Shaping a minibinder against a Kre9/Knh1-like domain

A phenylalanine on a strand of the target, with a tyrosine close by, gives this site an aromatic face amid loops bearing prolines and polar and charged residues. The target is a yeast cell wall synthesis Kre9/Knh1-like N-terminal domain-containing protein from Mycosphaerellaceae, and the binder is a helical minibinder of 93 residues. No experiments were used here: both the structures and the effects on binding are computational predictions.

Target sequence: MQLQLLFLSTLSLVSAYTKPQADPTWNALRLPDVTHPVTKGKPFTVTWDGTPKEVDGVTVSLVLCRGNSNTCKIDDKALVEKIPASDKSWTWNVPCDLKAGTAKTDSGYGMLVIVDGTGEFQYSTQFSVLDNAEGC

Starting binder: SLVFTEEERILIINTLVEILQENADEIRRKIRSEGQRKALKRAVQLAGLAAANQPELFVPALEKVFEVLANILGPEGAERIAQQVVERVRARQ

This is the structural model for those sequences.
């Protein structure tokens, strides 16, 4: 057994969100979407659905997925962890170092809303990240 | 039981999506509910997510796609799609 592989696997435990499950039955993530891009260096309010019964006492984490919408790569770290699902929104201060990208291309982005613990989740449609020369 | 490399999983998903797009008119005509349409979209998205990020979930997720396709197209239609995917993937390896 390689001791270096054991150390690498312990380091990979820095993720604090629950991996998404095989059956995506969680409430719809409404924004962002293909017609509502985000802009570097500016706030964007992420929104999702849910009745009070579905969201009371539940926390979610929001995670980016990068690249081709069919096979996107999930970020190792969430944008935000364990926020109340009953808020139905969260304001994302989009960082200036996020790579610009175009929805429906290999440079596009998706977002997951994921229920902590169970891994129930929903996707956004793919969205664009716009440049911001003024604020970045 | 099946073991795929990341490159093979991505090739399978990309090929599957191409073939579904080529058959989109038939699939849209045979969808009987919004629930079926959402189920197919989500099953394909989950299989692609598993292909890139969660290899242990890939085979079950891919099986779910073909289960949903069988509900839409019938088992013969789903088998036809699966055979096209296999043939095209093999030609591309």
């Amino acid at each position: 057994m390689q001791l270096q592989l054991l150390f690498l696997s312990t380091l990979s435990l820095v993720s604090a969100y629950t991996k998404p499950q095989a059956d995506p039955t969680w409430n719809a993530l409404r924004l962002p979407d293909v017609t509502h891009p985000v802009t570097k260096g500016k706030p964007f309010t992420v929104t999702w659905d849910g009745t009070p019964k579905e969201v009371d006492g539940v926390t979610v984490s929001l995670v980016l997925c990068r690249g081709n919408s069919n096979t996107c790569k999930i970020d190792d770290k969430a944008l935000v962890e364990k926020i109340p699902a009953s808020d139905k929104s969260w304001t994302w201060n989009v960082p200036c170092d996020l790579k610009a990208g175009t929805a429906k291309t290999d440079s596009g982005y998706g977002m997951l809303v994921i229920v902590d613990g169970t891994g129930e989740f929903q996707y956004s449609t793919q969205f664009s990240v716009l440049d911001n020369a003024e604020g970045c | 039981s099946l073991v795929f490399t990341e490159e093979e999983r991505i090739l399978i998903i990309n090929t599957l999506v191409e073939i579904l797009q080529e058959n989109a008119d038939e699939i849209r005509r045979k969808i009987r509910s919004e629930g079926q349409r959402k189920a197919l979209k989500r099953a394909v998205q989950l299989a692609g997510l598993a292909a890139a990020n969660q290899p242990e979930l890939f085979v079950p997720a891919l099986e779910k796609v073909f289960e949903v396709l069988a509900n839409i197209l019938g088992p013969e239609g789903a088998e036809r799609i699966a055979q096209q995917v296999v043939e095209r993937v093999r030609a591309r390896q």

At the start, binder helix 1 meets target Asn70, Thr71 and Lys73. Helix 2 touches the same loop, the target's aromatic pair Phe121 and Tyr123, and its Pro20 to Pro24 loop. Each candidate makes substitutions in the baseline, the best binder so far, and is compared with it.

The first candidate changes Ala52 to Arg in helix 2, and predicted affinity falls sharply. The alanine rests on target Thr71 while its backbone hydrogen bonds to target Lys73. With arginine, no reliable binding pose emerges, perhaps because this close approach leaves no room for a long, positive side chain.

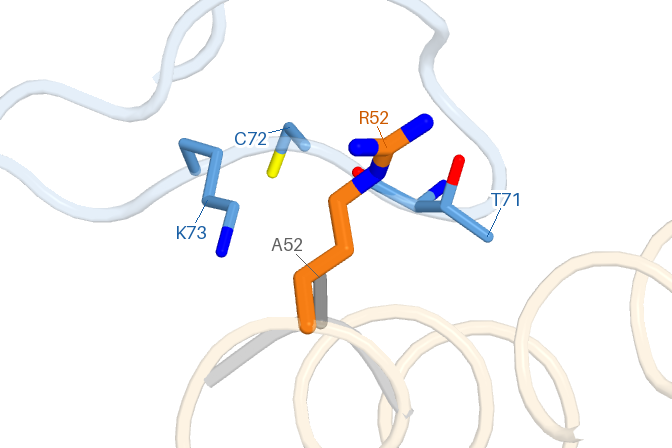
Ala52 to Arg overlaid on the earlier pose, with the old side chain gray, the new one orange, and target Thr71, Cys72 and Lys73 blue. Only one of the repeated predictions is pictured each time, with dashes for its possible hydrogen bonds; the text counts only contacts that most of the models share.

Lys41 to Leu, also in helix 2, brings a large fall in predicted affinity. The lysine has no persistent target contact, yet the variant cannot be placed with confidence. The contacts do not explain this.

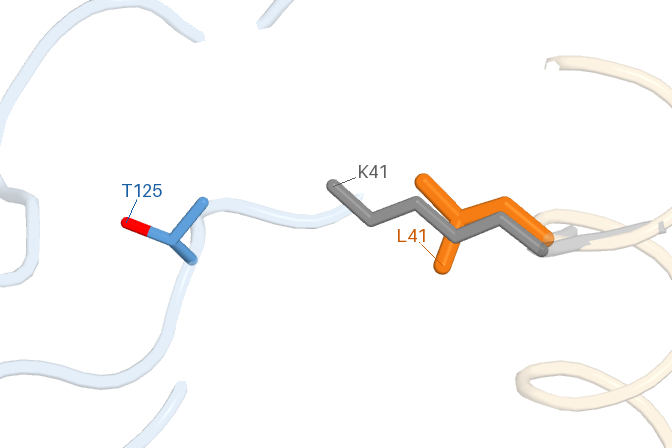
Lys41 to Leu overlaid on the earlier pose, with target Thr125.

With Leu46 to Phe in helix 2, predicted affinity rises sharply. Leucine lies against target Gln21, Ala22 and Phe121, and phenylalanine keeps these partners while adding target Pro20. The broad ring probably fills the space between loop and strand better, although binder Leu49 loses target Ile74. Phe46 enters the baseline.

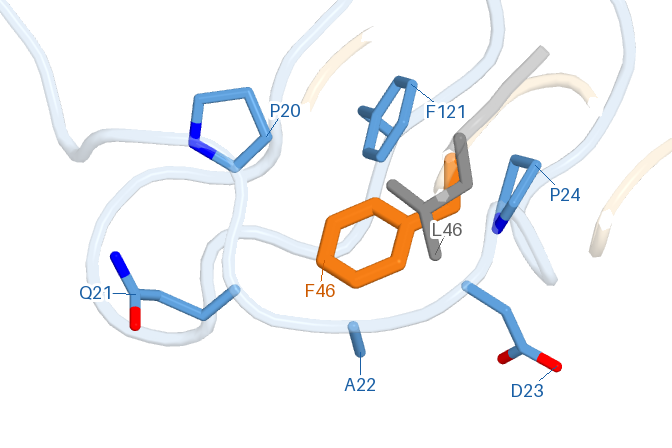
Leu46 to Phe, with target Pro20 through Pro24 and Phe121.

The next candidate combines Glu6 to Trp, Arg42 to Thr and Leu57 to Phe, in helices 1, 2 and 3 respectively. Predicted affinity falls steeply, and the pose becomes uncertain. In the baseline, Glu6 forms a salt bridge with target Lys73, Arg42 hydrogen bonds to the backbone of target Pro24, and Leu57 only grazes the target. Removing the polar links may matter, but the effects cannot be separated.

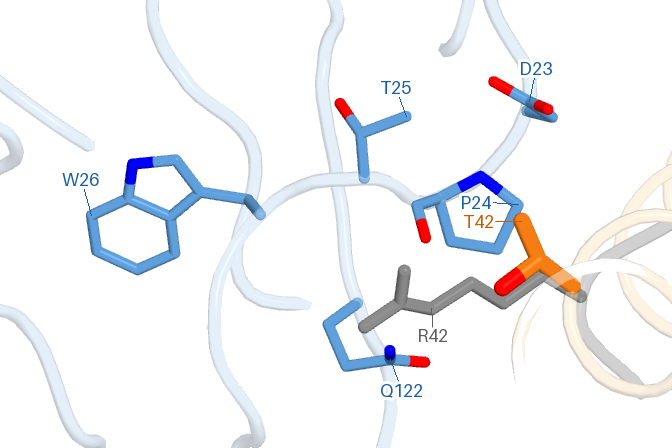
Arg42 to Thr overlaid on the earlier pose, with target Asp23 through Trp26 and Gln122.

When the only substitution is Leu57 to Lys, predicted affinity falls. Both side chains merely brush target Pro20 and Gln21, and binder Leu49 now loses target Pro20. In this setting, lysine seems to add a charge without finding a partner.

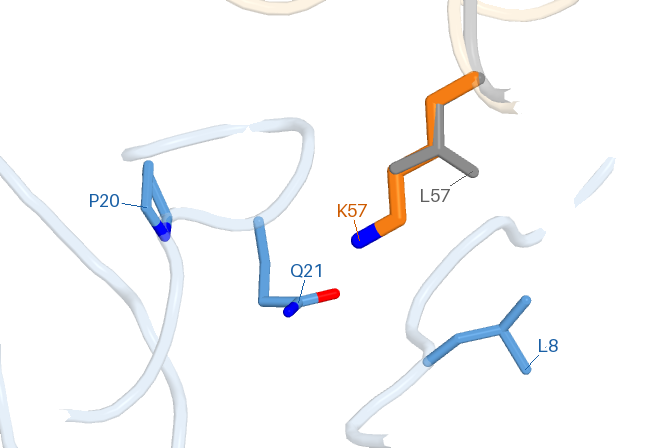
Leu57 to Lys near target Pro20 and Gln21, with the old binder overlaid on the new pose.

Phe46 to Arg, Ala52 to Arg and Gln54 to Glu together make predicted affinity fall far below the baseline. No dependable pose remains. Gln54, in the loop after helix 2, normally hydrogen bonds to the backbone of target Pro20, which a charged glutamate cannot do as a donor. The candidate also removes the Phe46 ring and repeats a substitution that was costly alone.

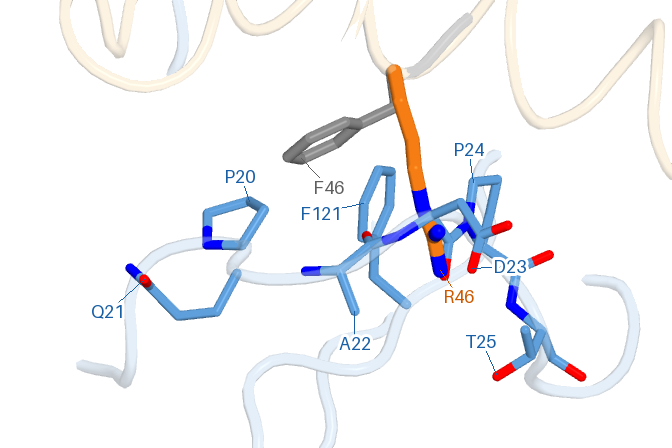
Phe46 to Arg overlaid on the earlier pose, with target Pro20 through Thr25 and Phe121.

Pairing Phe46 to Lys with Gln54 to Asp gives a fall in predicted affinity. Lys46 forms a salt bridge with target Asp23 and a hydrogen bond to the backbone of target Gln21, while Asp54 pairs with target Lys19. However, the ring's packing disappears, binder residues 49 and 54 leave target Pro20, and binder Arg42 loses its hydrogen bond. Salt bridges compete with water, and here they apparently do not repay the losses.

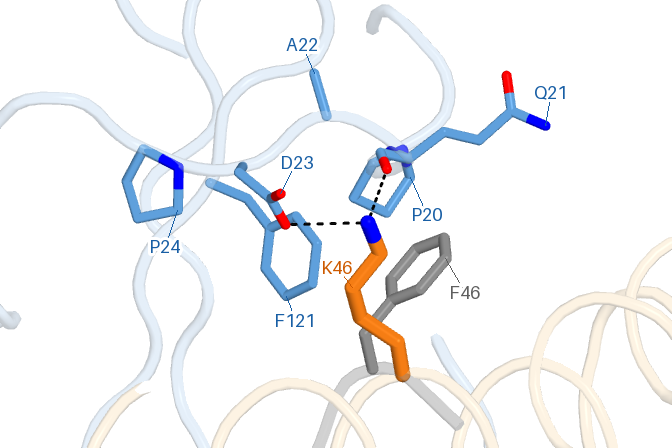
Phe46 to Lys, with target Pro20 through Pro24 and Phe121.

Next come Ile13 to Met, Gln45 to Pro and Ala52 to Arg, and predicted affinity falls heavily. Ile13 in helix 1 had touched target Thr71, and Gln45 in helix 2 had touched target Tyr123, but the variant has no trustworthy placement. Proline may disturb the helix, though Arg52 alone could account for the result.

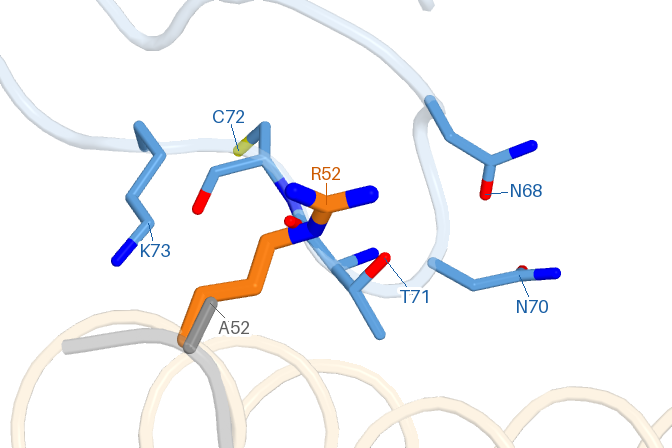
Ala52 to Arg overlaid on the earlier pose, with target Asn68 and Asn70 through Lys73.

After Arg42 to Leu, predicted affinity falls. Arginine lies against target Pro24 and Thr25 and bonds to the backbone there, whereas leucine only skims target Phe121 and Gln122. The binder shifts, and its Phe46 and Leu49 both lose target Pro20. The cost may lie in this displacement more than in losing arginine itself.

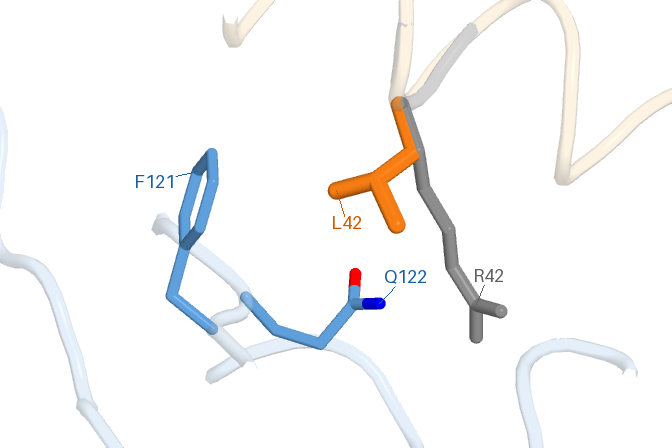
Arg42 to Leu near target Phe121 and Gln122, with the old binder overlaid on the new pose.

For Gln45 to Val, Phe46 to Lys and Gln54 to His, the fall in predicted affinity is large. The original residues cover target Tyr123, Phe121 and Pro20, and replacing them leaves no convincing pose. Lost packing is a plausible cause, but no single substitution can be blamed.

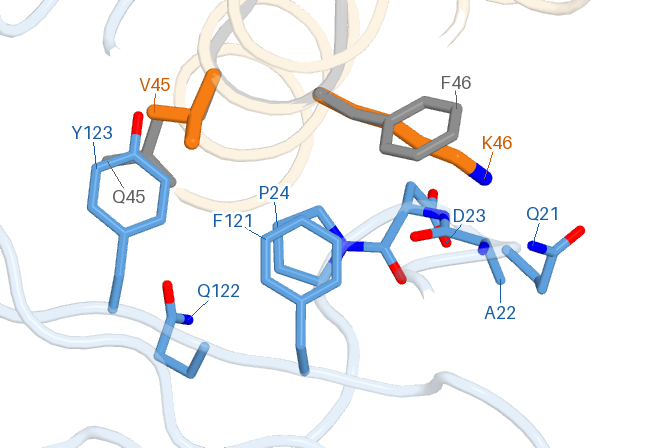
Phe46 to Lys and Gln45 to Val overlaid on the earlier pose, with target Gln21 through Pro24 and Phe121 through Tyr123.

With Gln45 to Phe and Gln54 to Leu, predicted affinity rises. Where Gln45 reached only target Tyr123, Phe45 also meets target Leu112 and Phe121, and binder Leu49 joins it on Leu112. Leu54 gives up a hydrogen bond but lies against target Lys19 and Pro20. A wider nonpolar interface probably explains the joint gain, and both substitutions enter the baseline.

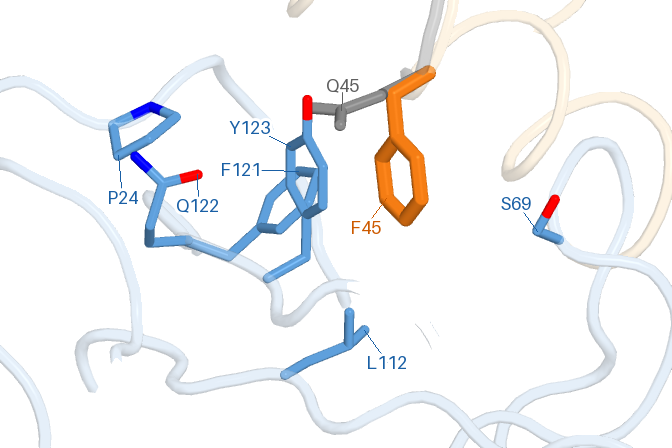
Gln45 to Phe, with target residues including Leu112, Phe121 and Tyr123.

Changing Ile10 to His in helix 1 and Asn53 to Gln in helix 2 makes predicted affinity fall sharply. His10 loses the isoleucine's contact with target Thr71. Asn53 bonds to the backbones of target Cys72 and Ile74, but the longer glutamine keeps only the bond to Ile74. Binder Glu6 also loses its salt bridge, and binder Ile13 leaves target Thr71, suggesting that the pair loosens the fit around this loop.

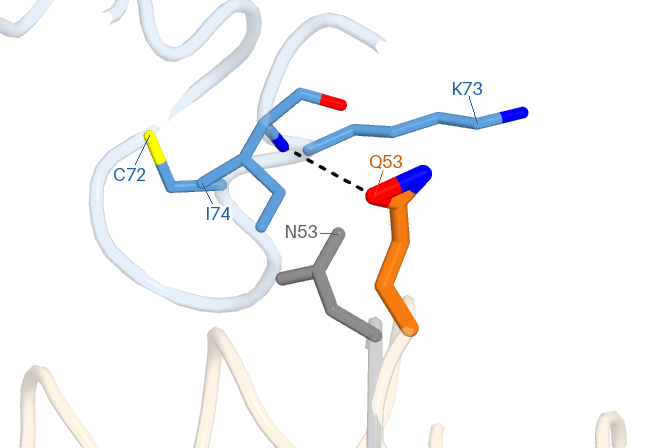
Asn53 to Gln, with target Cys72, Lys73 and Ile74.

A candidate carrying Ile13 to Met, Phe45 to Pro and Phe46 to Arg shows a steep fall in predicted affinity. Met13 still touches target Thr71, but Pro45 retains only target Tyr123 and Arg46 only target Phe121. Losing both rings is a likely cause, perhaps compounded by proline within a helix.

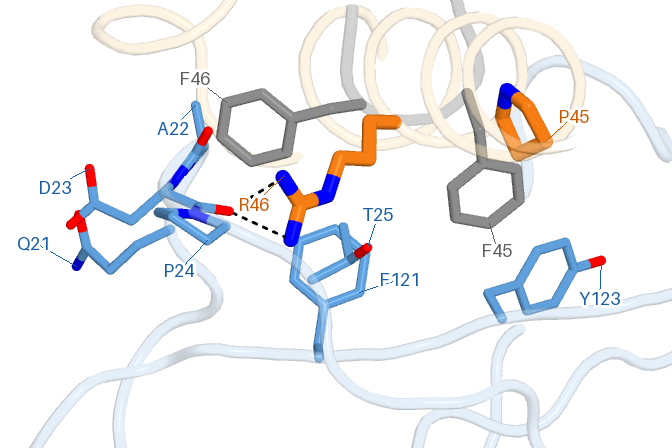
Phe46 to Arg and Phe45 to Pro, with target Gln21 through Thr25, Phe121 and Tyr123.

Arg42 to Gly, Leu57 to Lys and Lys64 to Arg come together, and predicted affinity rises. Glycine surrenders the arginine's hold, which in this baseline involves target Asp23, Pro24 and Trp26. Helix 3, however, now engages: Lys57 hydrogen bonds to target Gln21, and Arg64 forms a salt bridge with target Asp23, where Lys64 had no lasting contact. Binder Lys38 also bonds to target Asn27, and binder Lys41 gains a backbone hydrogen bond with target Tyr123. Since Lys57 was unfavorable alone in an earlier baseline, its value seems to depend on its neighbors, with glycine possibly making room. All three substitutions are carried forward.

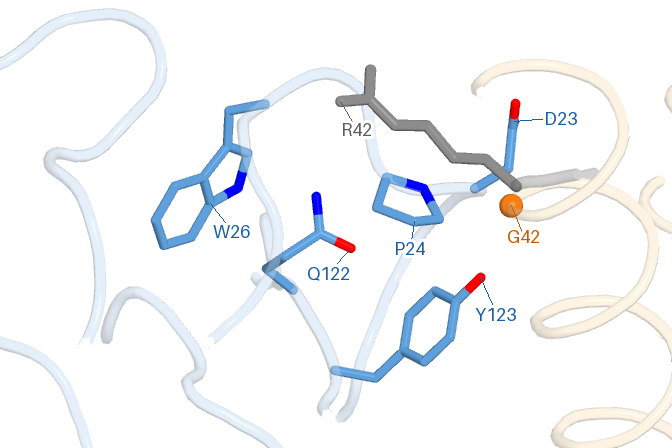
Arg42 to Gly, with target Asp23, Pro24, Trp26, Gln122 and Tyr123.

With Lys57 to Val and Arg64 to Gln, predicted affinity falls. Valine loses the bond to target Gln21, and neutral glutamine scarcely reaches target Asp23. This supports a role for the polar contacts of helix 3, although binder Phe45 and Leu49 also lose target Leu112. A new hydrogen bond from binder Asn14 to target Asn70 apparently does not compensate.

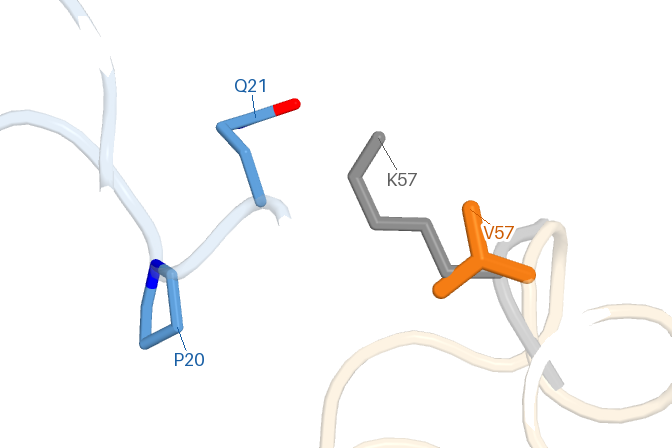
Lys57 to Val, with target Pro20 and Gln21.

Ala43 to His in helix 2 produces a large fall in predicted affinity. Either residue touches target Asp23, but with histidine, binder Phe46 loses that aspartate, and binder Phe45 and Leu49 lose target Leu112. The bulkier side chain may wedge the surfaces apart.

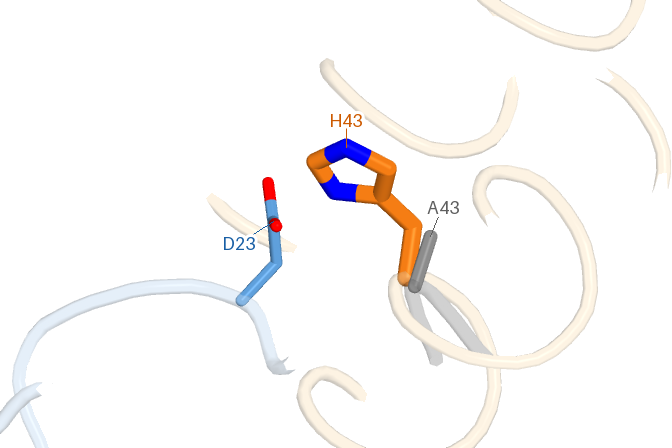
Ala43 to His, with target Asp23.

The best design overall carries Arg42 to Gly, Gln45 to Phe, Leu46 to Phe, Gln54 to Leu, Leu57 to Lys and Lys64 to Arg. Its predicted affinity is far above that of the starting binder, and its interface is modelled with confidence.

Final binder: SLVFTEEERILIINTLVEILQENADEIRRKIRSEGQRKALKGAVFFAGLAAANLPEKFVPALERVFEVLANILGPEGAERIAQQVVERVRARQ

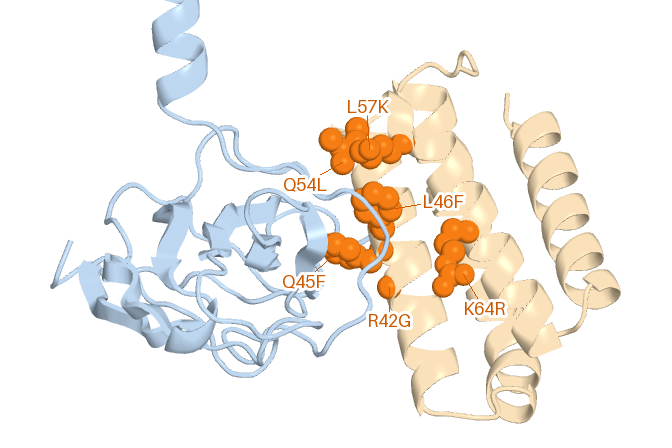
The whole final complex, with the target pale blue, the binder pale orange, and side chains that differ from the start as orange spheres.

Against this target, the predictions favor a nonpolar center: aromatic rings at binder positions 45 and 46 and leucines at 49 and 54, together covering target Pro20, Leu112, Phe121 and Tyr123. Only the gain from Phe46 is shown in isolation. On one flank, they favor keeping binder Glu6, Ile10, Ile13, a small Ala52 and the short amide of Asn53 against the target loop from Thr71 to Ile74. On the other, they favor binder Lys57 and Arg64 facing target Gln21 and Asp23, in combination with binder Gly42.

The predictions argue against bulky replacements for binder Ala43 or Ala52, leucine at 41 or 42, and combinations that put proline at 45 or trade the ring at 46 for a positive charge.